User: What is the target, and where is the site?

Model: It is a P-II family nitrogen regulator from Eubacteriales. The site is mostly helical and mixes hydrophobic and charged side chains.

User: Here are the sequences.

Target: MCECYNVLMRIKCSEGDVIAVLLYVLILNKLECMPKLLSALMRAGIKGGTVYDSMGMVQYVGHDMTEPPPIFGSLRKYLHPDGGNNKTLLLLLEKEQLPVVKEIVKEMTGGLSHPDVGIAFTVPVTDTDGVL

Starting antibody Fv: VH: QVQLTESGPGLVAPSQSLSITCTVSGFSLTKIDVHWVRQPPGKGLEWLVVIYQYGRPTYNSALKSRLSISKDNSKSQVFLKMNSLQTDDTAMYYCARGSSMDYWGQGTTLTVSS VL: DIELTQSPATLSVTPGDSVSLSCRASQSVDDYLHWYQQKSHESPRLLIKYATELESGIPSRFSGSGSGTDFTLSINSVETEDFGMYFCQQSDQAPQTFGGGTKLEIK

Model: Numbering runs sequentially along each chain. The antibody's heavy chain meets the target around R43, A44, V100 and I104, and its light chain around K95 and P99. All structures and outcomes here are computed, not measured. The baseline is the best design so far.

User: Do heavy-chain G55→Q and light-chain Y32→E and Y50→F give a gain of affinity?

Model: No, predicted affinity drops sharply, and no reliable pose emerges. Light-chain Y32 normally hydrogen-bonds to the backbone of target K95 and rests against K95, L98 and P99. Glutamate probably cannot replace that broad ring.

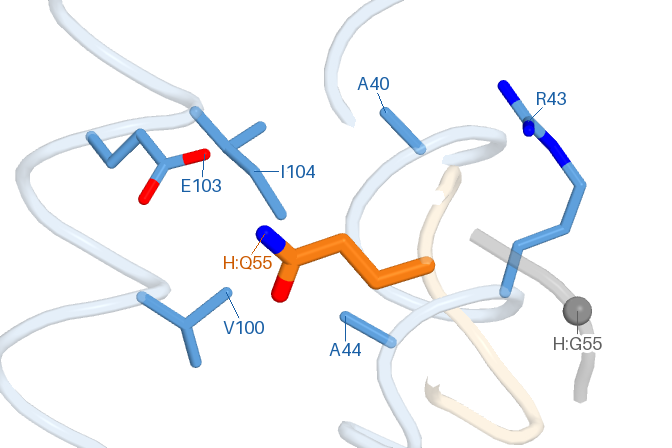
Heavy-chain G55→Q near target R43 and A44, with old side chains gray, new ones orange and target residues blue. The close-ups each come from a single predicted structure, whose polar contacts are dashed; the text goes by what most predictions agree on, which may be fewer bonds.

User: Would a mutant with heavy-chain Y52→R and R56→N and light-chain Y32→N beat the baseline?

Model: Probably not; it would fall far short, with its placement uncertain. It gives up heavy-chain Y52's packing on target A44 and V100, heavy-chain R56's salt bridge to target E107, and the light-chain ring. Any of these could matter.

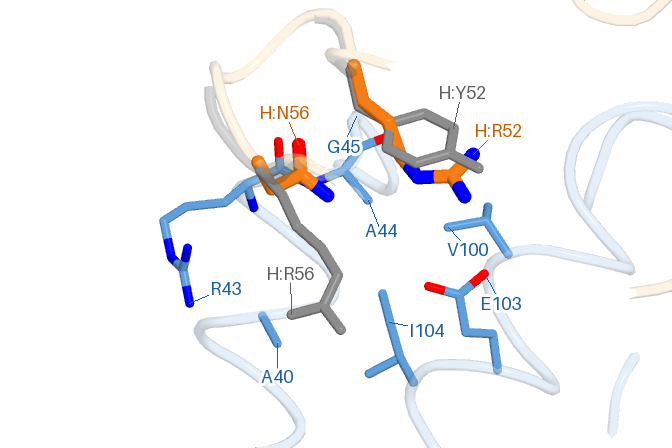
Heavy-chain Y52→R and R56→N near target A44, V100 and I104.

User: Explain what heavy-chain Y54→W and G55→S and light-chain Y32→N do to binding.

Model: They greatly impair predicted binding, leaving no dependable pose. Heavy-chain Y54 lies against target R43, G45 and K47 and hydrogen-bonds to K47. Tryptophan may fit poorly there, but light-chain Y32 is also gone.

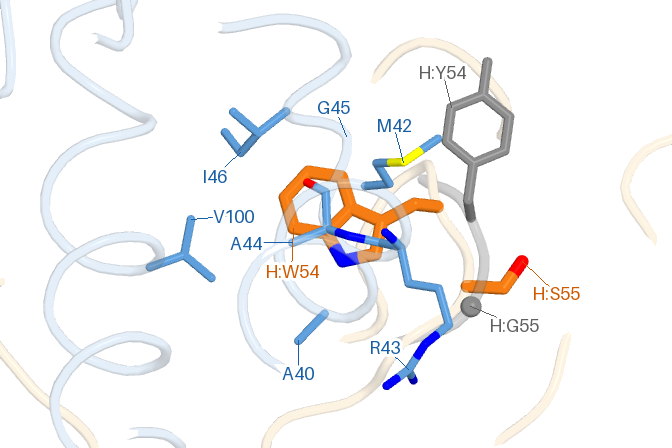
Heavy-chain Y54→W and G55→S near target R43 and G45.

User: What is your estimate for heavy-chain K31→F and Y52→N with light-chain D92→L?

Model: Binding weakens greatly, by this estimate, and the pose is unresolved. Heavy-chain K31 has no steady contact to lose. However, asparagine offers target A44 and V100 less hydrophobic surface, and leucine cannot keep light-chain D92's salt bridge to target K102.

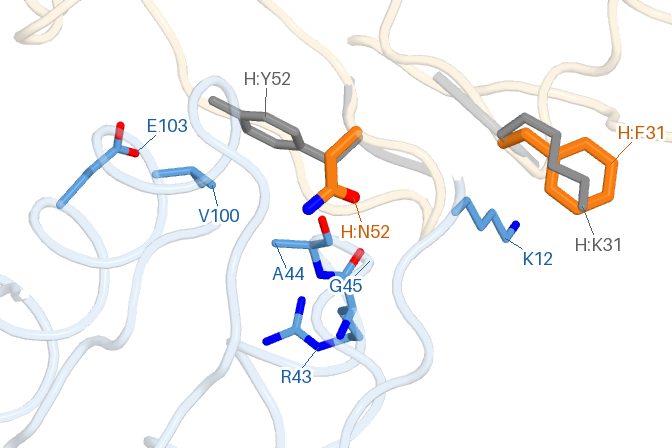
Heavy-chain K31→F and Y52→N near target A44 and V100.

User: Do heavy-chain R56→L and light-chain Y32→A and D92→N reduce the hold on the target?

Model: Yes, the predicted hold is much reduced, with no trustworthy pose. The charges that pair with target E107 and K102 disappear, and alanine probably leaves target P99 uncovered.

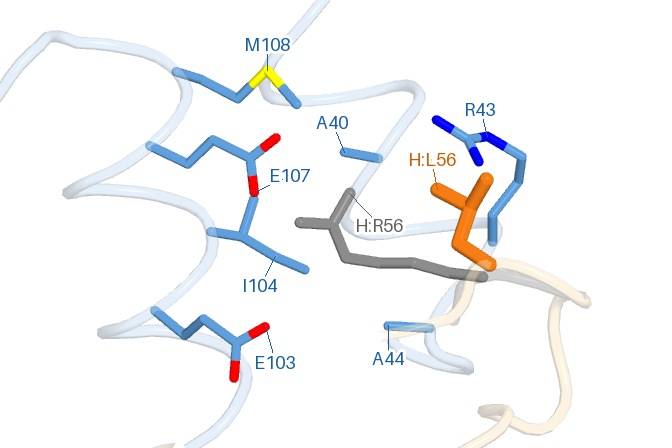
Heavy-chain R56→L near target I104 and E107.

User: Does affinity rise with heavy-chain R56→L and light-chain D31→N and Y32→I?

Model: No, predicted affinity falls steeply, and the antibody finds no clear position. Besides the charge facing target E107, the substitutions remove two partners of target K95: light-chain D31's negative charge and Y32's ring.

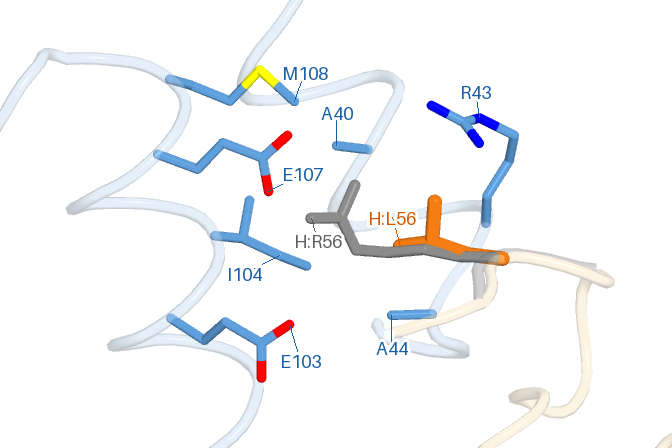
Heavy-chain R56→L near target R43 and E107.

User: Would heavy-chain G55→S with light-chain D31→V and Y50→W outdo the baseline?

Model: Probably not; it would trail badly, without a convincing pose. Valine cannot form a salt bridge with target K95, and tryptophan enlarges the light-chain ring touching that lysine. Keeping light-chain Y32 is apparently not enough.

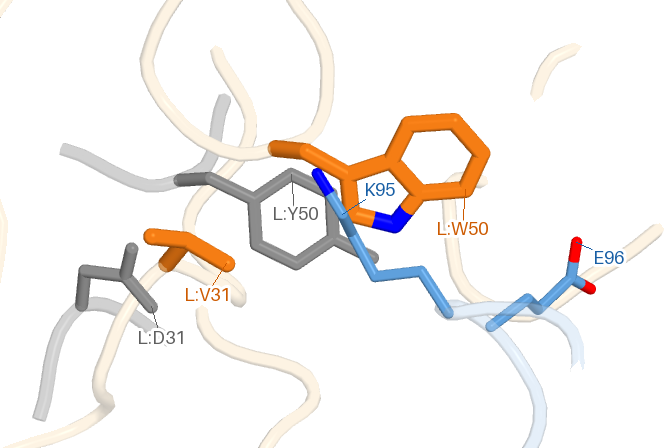
Light-chain D31→V and Y50→W near target K95 and E96.

User: What do heavy-chain Y52→S and light-chain Y32→F and Y50→S do?

Model: They severely impair predicted binding, and no pose is credible. The serines remove rings that cover target A44, V100 and K95. Phenylalanine keeps its ring but lacks the hydroxyl that probably bonds to target K95's backbone.

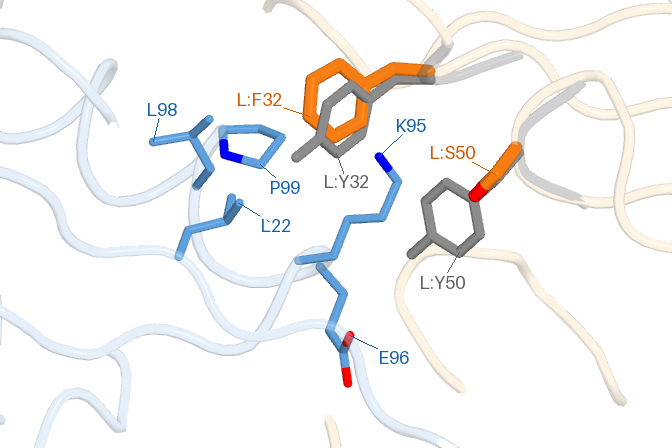
Light-chain Y32→F and Y50→S near target K95 and P99.

User: Do heavy-chain R56→N and light-chain Y32→E and A94→Q strengthen, weaken or preserve binding?

Model: They weaken it greatly, by this estimate, leaving the pose in doubt. Light-chain A94 only grazes target E103, so the lost arginine and tyrosine contacts are likelier causes.

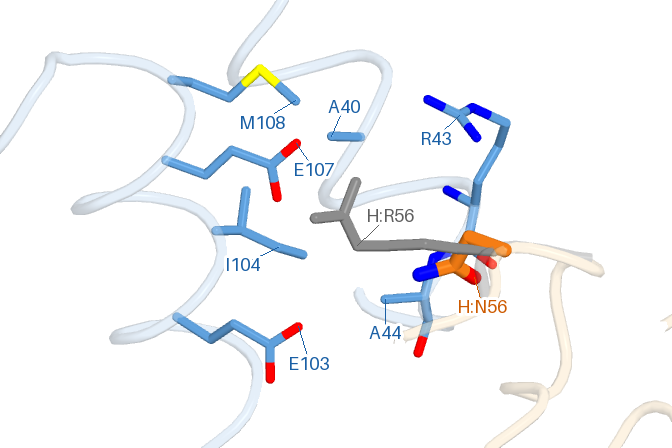
Heavy-chain R56→N near target I104 and E107.

User: Do heavy-chain T58→I and S99→D with light-chain A94→P loosen the hold?

Model: Yes, the modelled hold is far looser, with no settled pose. Isoleucine cannot keep threonine's hydrogen bond to target E103, aspartate may repel target E96, and proline constrains the light-chain backbone. Their effects cannot be separated.

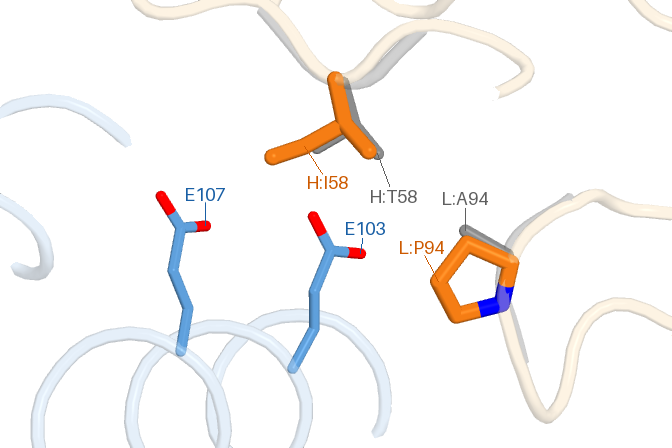
Heavy-chain T58→I and light-chain A94→P near target E103 and E107.

User: Are heavy-chain D33→E and R56→Y with light-chain Q93→K gain-of-affinity substitutions?

Model: Together, yes: predicted affinity improves, and all three enter the baseline. Heavy-chain R56 pairs with target E107 but sits near the positive target R43. Tyrosine trades that salt bridge for wider packing, adding target A40 and M108 to R43, A44 and I104. It and heavy-chain G55 also gain backbone hydrogen bonds with target R43, although hydrogen bonds to target K47 and E103 are lost.

The other two positions make no steady contact before or after. Better packing and less repulsion are therefore plausible causes, though tyrosine is not tested alone.

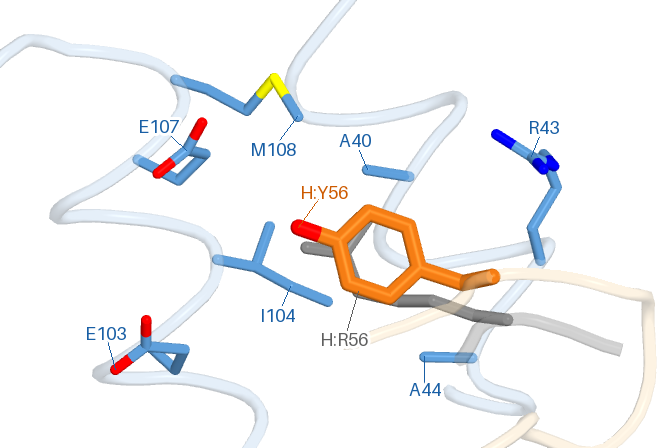
Heavy-chain R56→Y among target A40, R43, I104 and M108.

User: Would heavy-chain Y54→I and Y56→T with light-chain D92→T beat this baseline?

Model: Probably not; it would lag far behind, with no reliable placement. Light-chain D92 now only brushes the target, so the likelier cost is replacing both rings around target R43 with smaller, branched side chains.

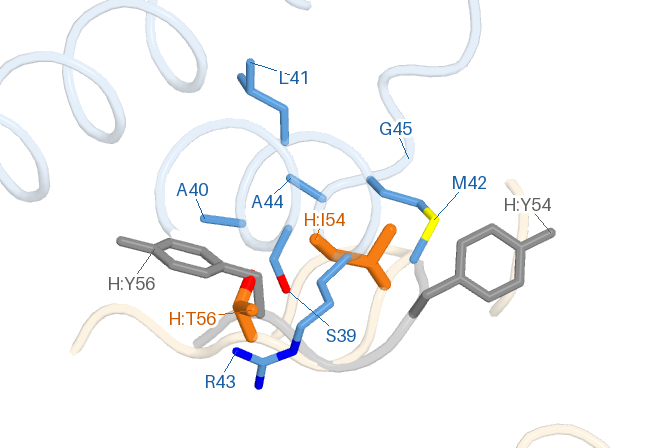
Heavy-chain Y54→I and Y56→T near target A40, R43 and G45.

User: Explain the effect of heavy-chain I32→K and T58→I with light-chain L54→F.

Model: They enhance predicted binding, and all three are carried forward. Heavy-chain T58 has no steady contact by now, so isoleucine sacrifices no hydrogen bond and packs against target E103. Light-chain A94 gains a backbone hydrogen bond to that same glutamate. The new lysine only skims target E96, and the phenylalanine makes no steady contact. Heavy-chain T58→I also appears in an earlier, much weaker mutant, so context seems to matter.

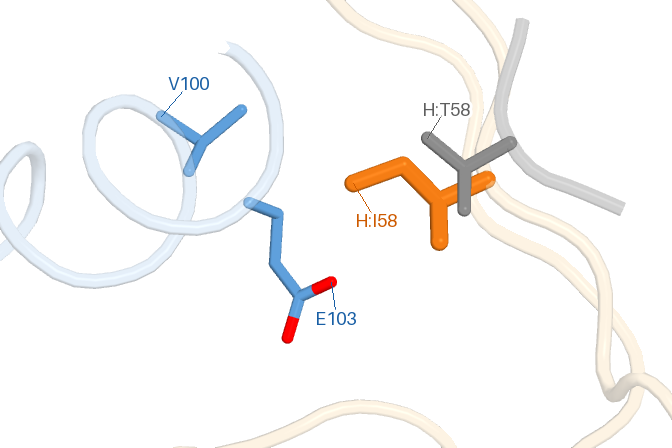
Heavy-chain T58→I beside target V100 and E103.

User: How do you estimate heavy-chain Y54→G, Y56→T and P57→D affect binding?

Model: They weaken it greatly, by this estimate, and the pose shifts. Glycine keeps the backbone bond with target R43 but loses the packing on R43, G45 and K47. Threonine bonds to the backbone of target A40 but misses M108, while aspartate loses proline's slight touch on target R43. Even a restored salt bridge to target K102 does not compensate, suggesting the rings matter more.

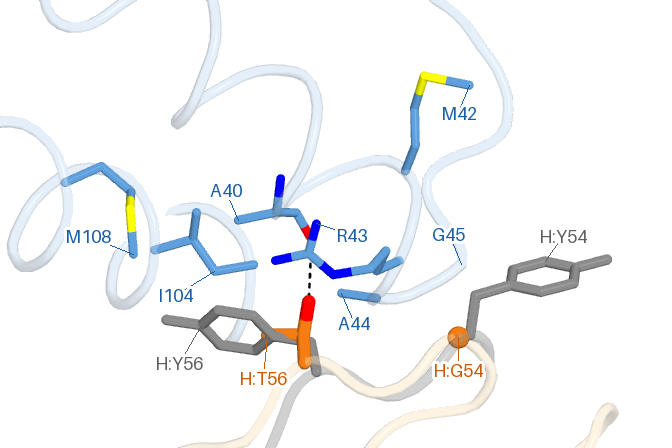
Heavy-chain Y54→G and Y56→T near target A40, R43 and M108.

User: Do heavy-chain Y52→V and S99→R with light-chain D31→H reduce the hold?

Model: Yes, the predicted hold is greatly reduced. Valine still touches target A44 and V100, and arginine reaches target P99, but histidine loses the salt bridge to target K95. The pose moves, pulling heavy-chain Y54 off target R43.

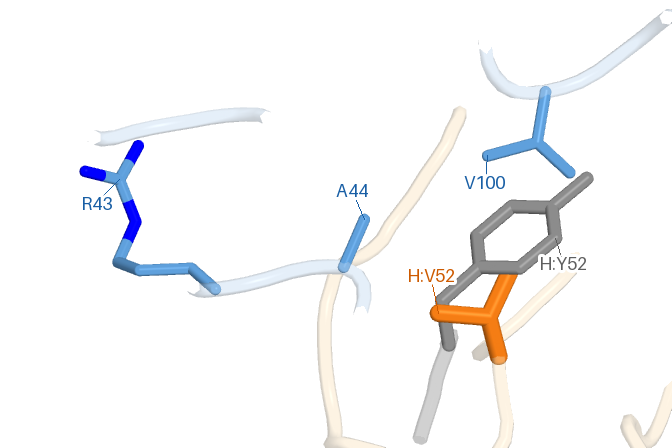
Heavy-chain Y52→V near target A44 and V100.

User: Is there an affinity gain from heavy-chain K32→I, Y52→R and I58→T?

Model: No, predicted affinity is much lower. Two substitutions are reversions: the touch on target E96 goes, and packing on target E103 fades, along with its bond to light-chain A94. Arginine still contacts target A44 and V100, but its charge may suit that hydrophobic patch poorly.

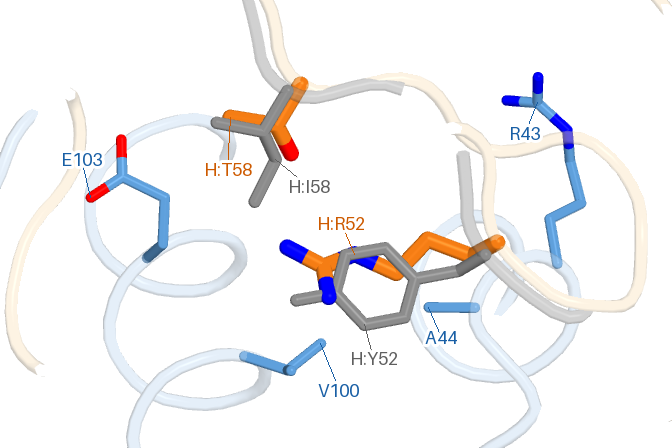
Heavy-chain Y52→R and I58→T near target A44, V100 and E103.

User: Would heavy-chain E33→D and Y56→R with light-chain K93→S surpass the baseline?

Model: Probably not; it would fall far short. Arginine regains the salt bridge to target E107, but again approaches the like charge of R43 and loses A44 and M108. Backbone bonds to target R43 and E103 vanish, and aspartate sits near the negative target E96. Light-chain position 93 grazes target E103 either way. This supports tyrosine without isolating it.

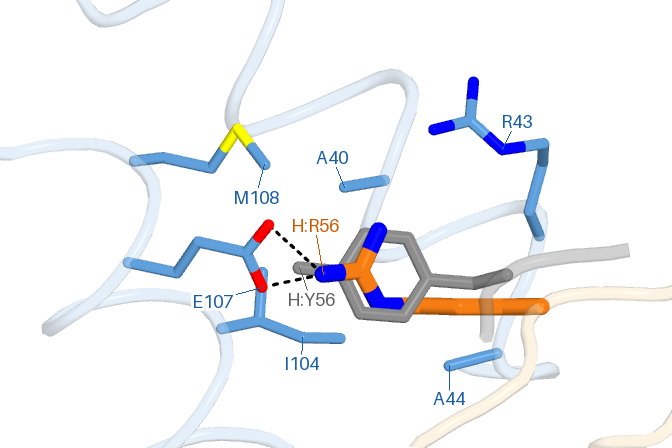
Heavy-chain Y56→R near target R43, I104 and E107.

User: Which design is best overall?

Model: The one with heavy-chain I32→K, D33→E, R56→Y and T58→I and light-chain L54→F and Q93→K. It has a confidently modelled interface and is predicted to bind far better than the start.

Final design: VH: QVQLTESGPGLVAPSQSLSITCTVSGFSLTKKEVHWVRQPPGKGLEWLVVIYQYGYPIYNSALKSRLSISKDNSKSQVFLKMNSLQTDDTAMYYCARGSSMDYWGQGTTLTVSS VL: DIELTQSPATLSVTPGDSVSLSCRASQSVDDYLHWYQQKSHESPRLLIKYATEFESGIPSRFSGSGSGTDFTLSINSVETEDFGMYFCQQSDKAPQTFGGGTKLEIK

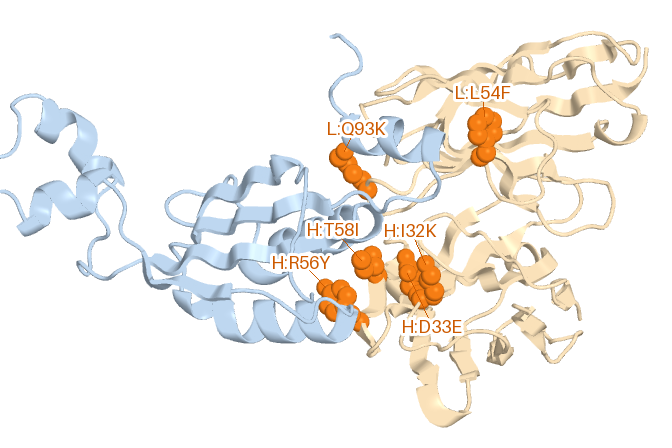
The final complex, with the target pale blue, the antibody pale orange and the changed side chains as orange spheres.

User: What does this target want from a binder?

Model: The predictions favor aromatic packing supported by backbone hydrogen bonds. Heavy-chain Y52 covers target A44 and V100, heavy-chain Y54 and Y56 surround target R43, and heavy-chain G55 bonds to that arginine. Target E103 takes packing from heavy-chain I58 and a backbone bond from light-chain A94. Target K95 favors an acid at light-chain 31 and tyrosines at light-chain 32 and 50.

Substitutions always come in groups, so individual roles are inferred. Still, the predictions argue against shrinking these rings, removing the charge facing target K95, or placing arginine against target R43 or the A44 and V100 patch.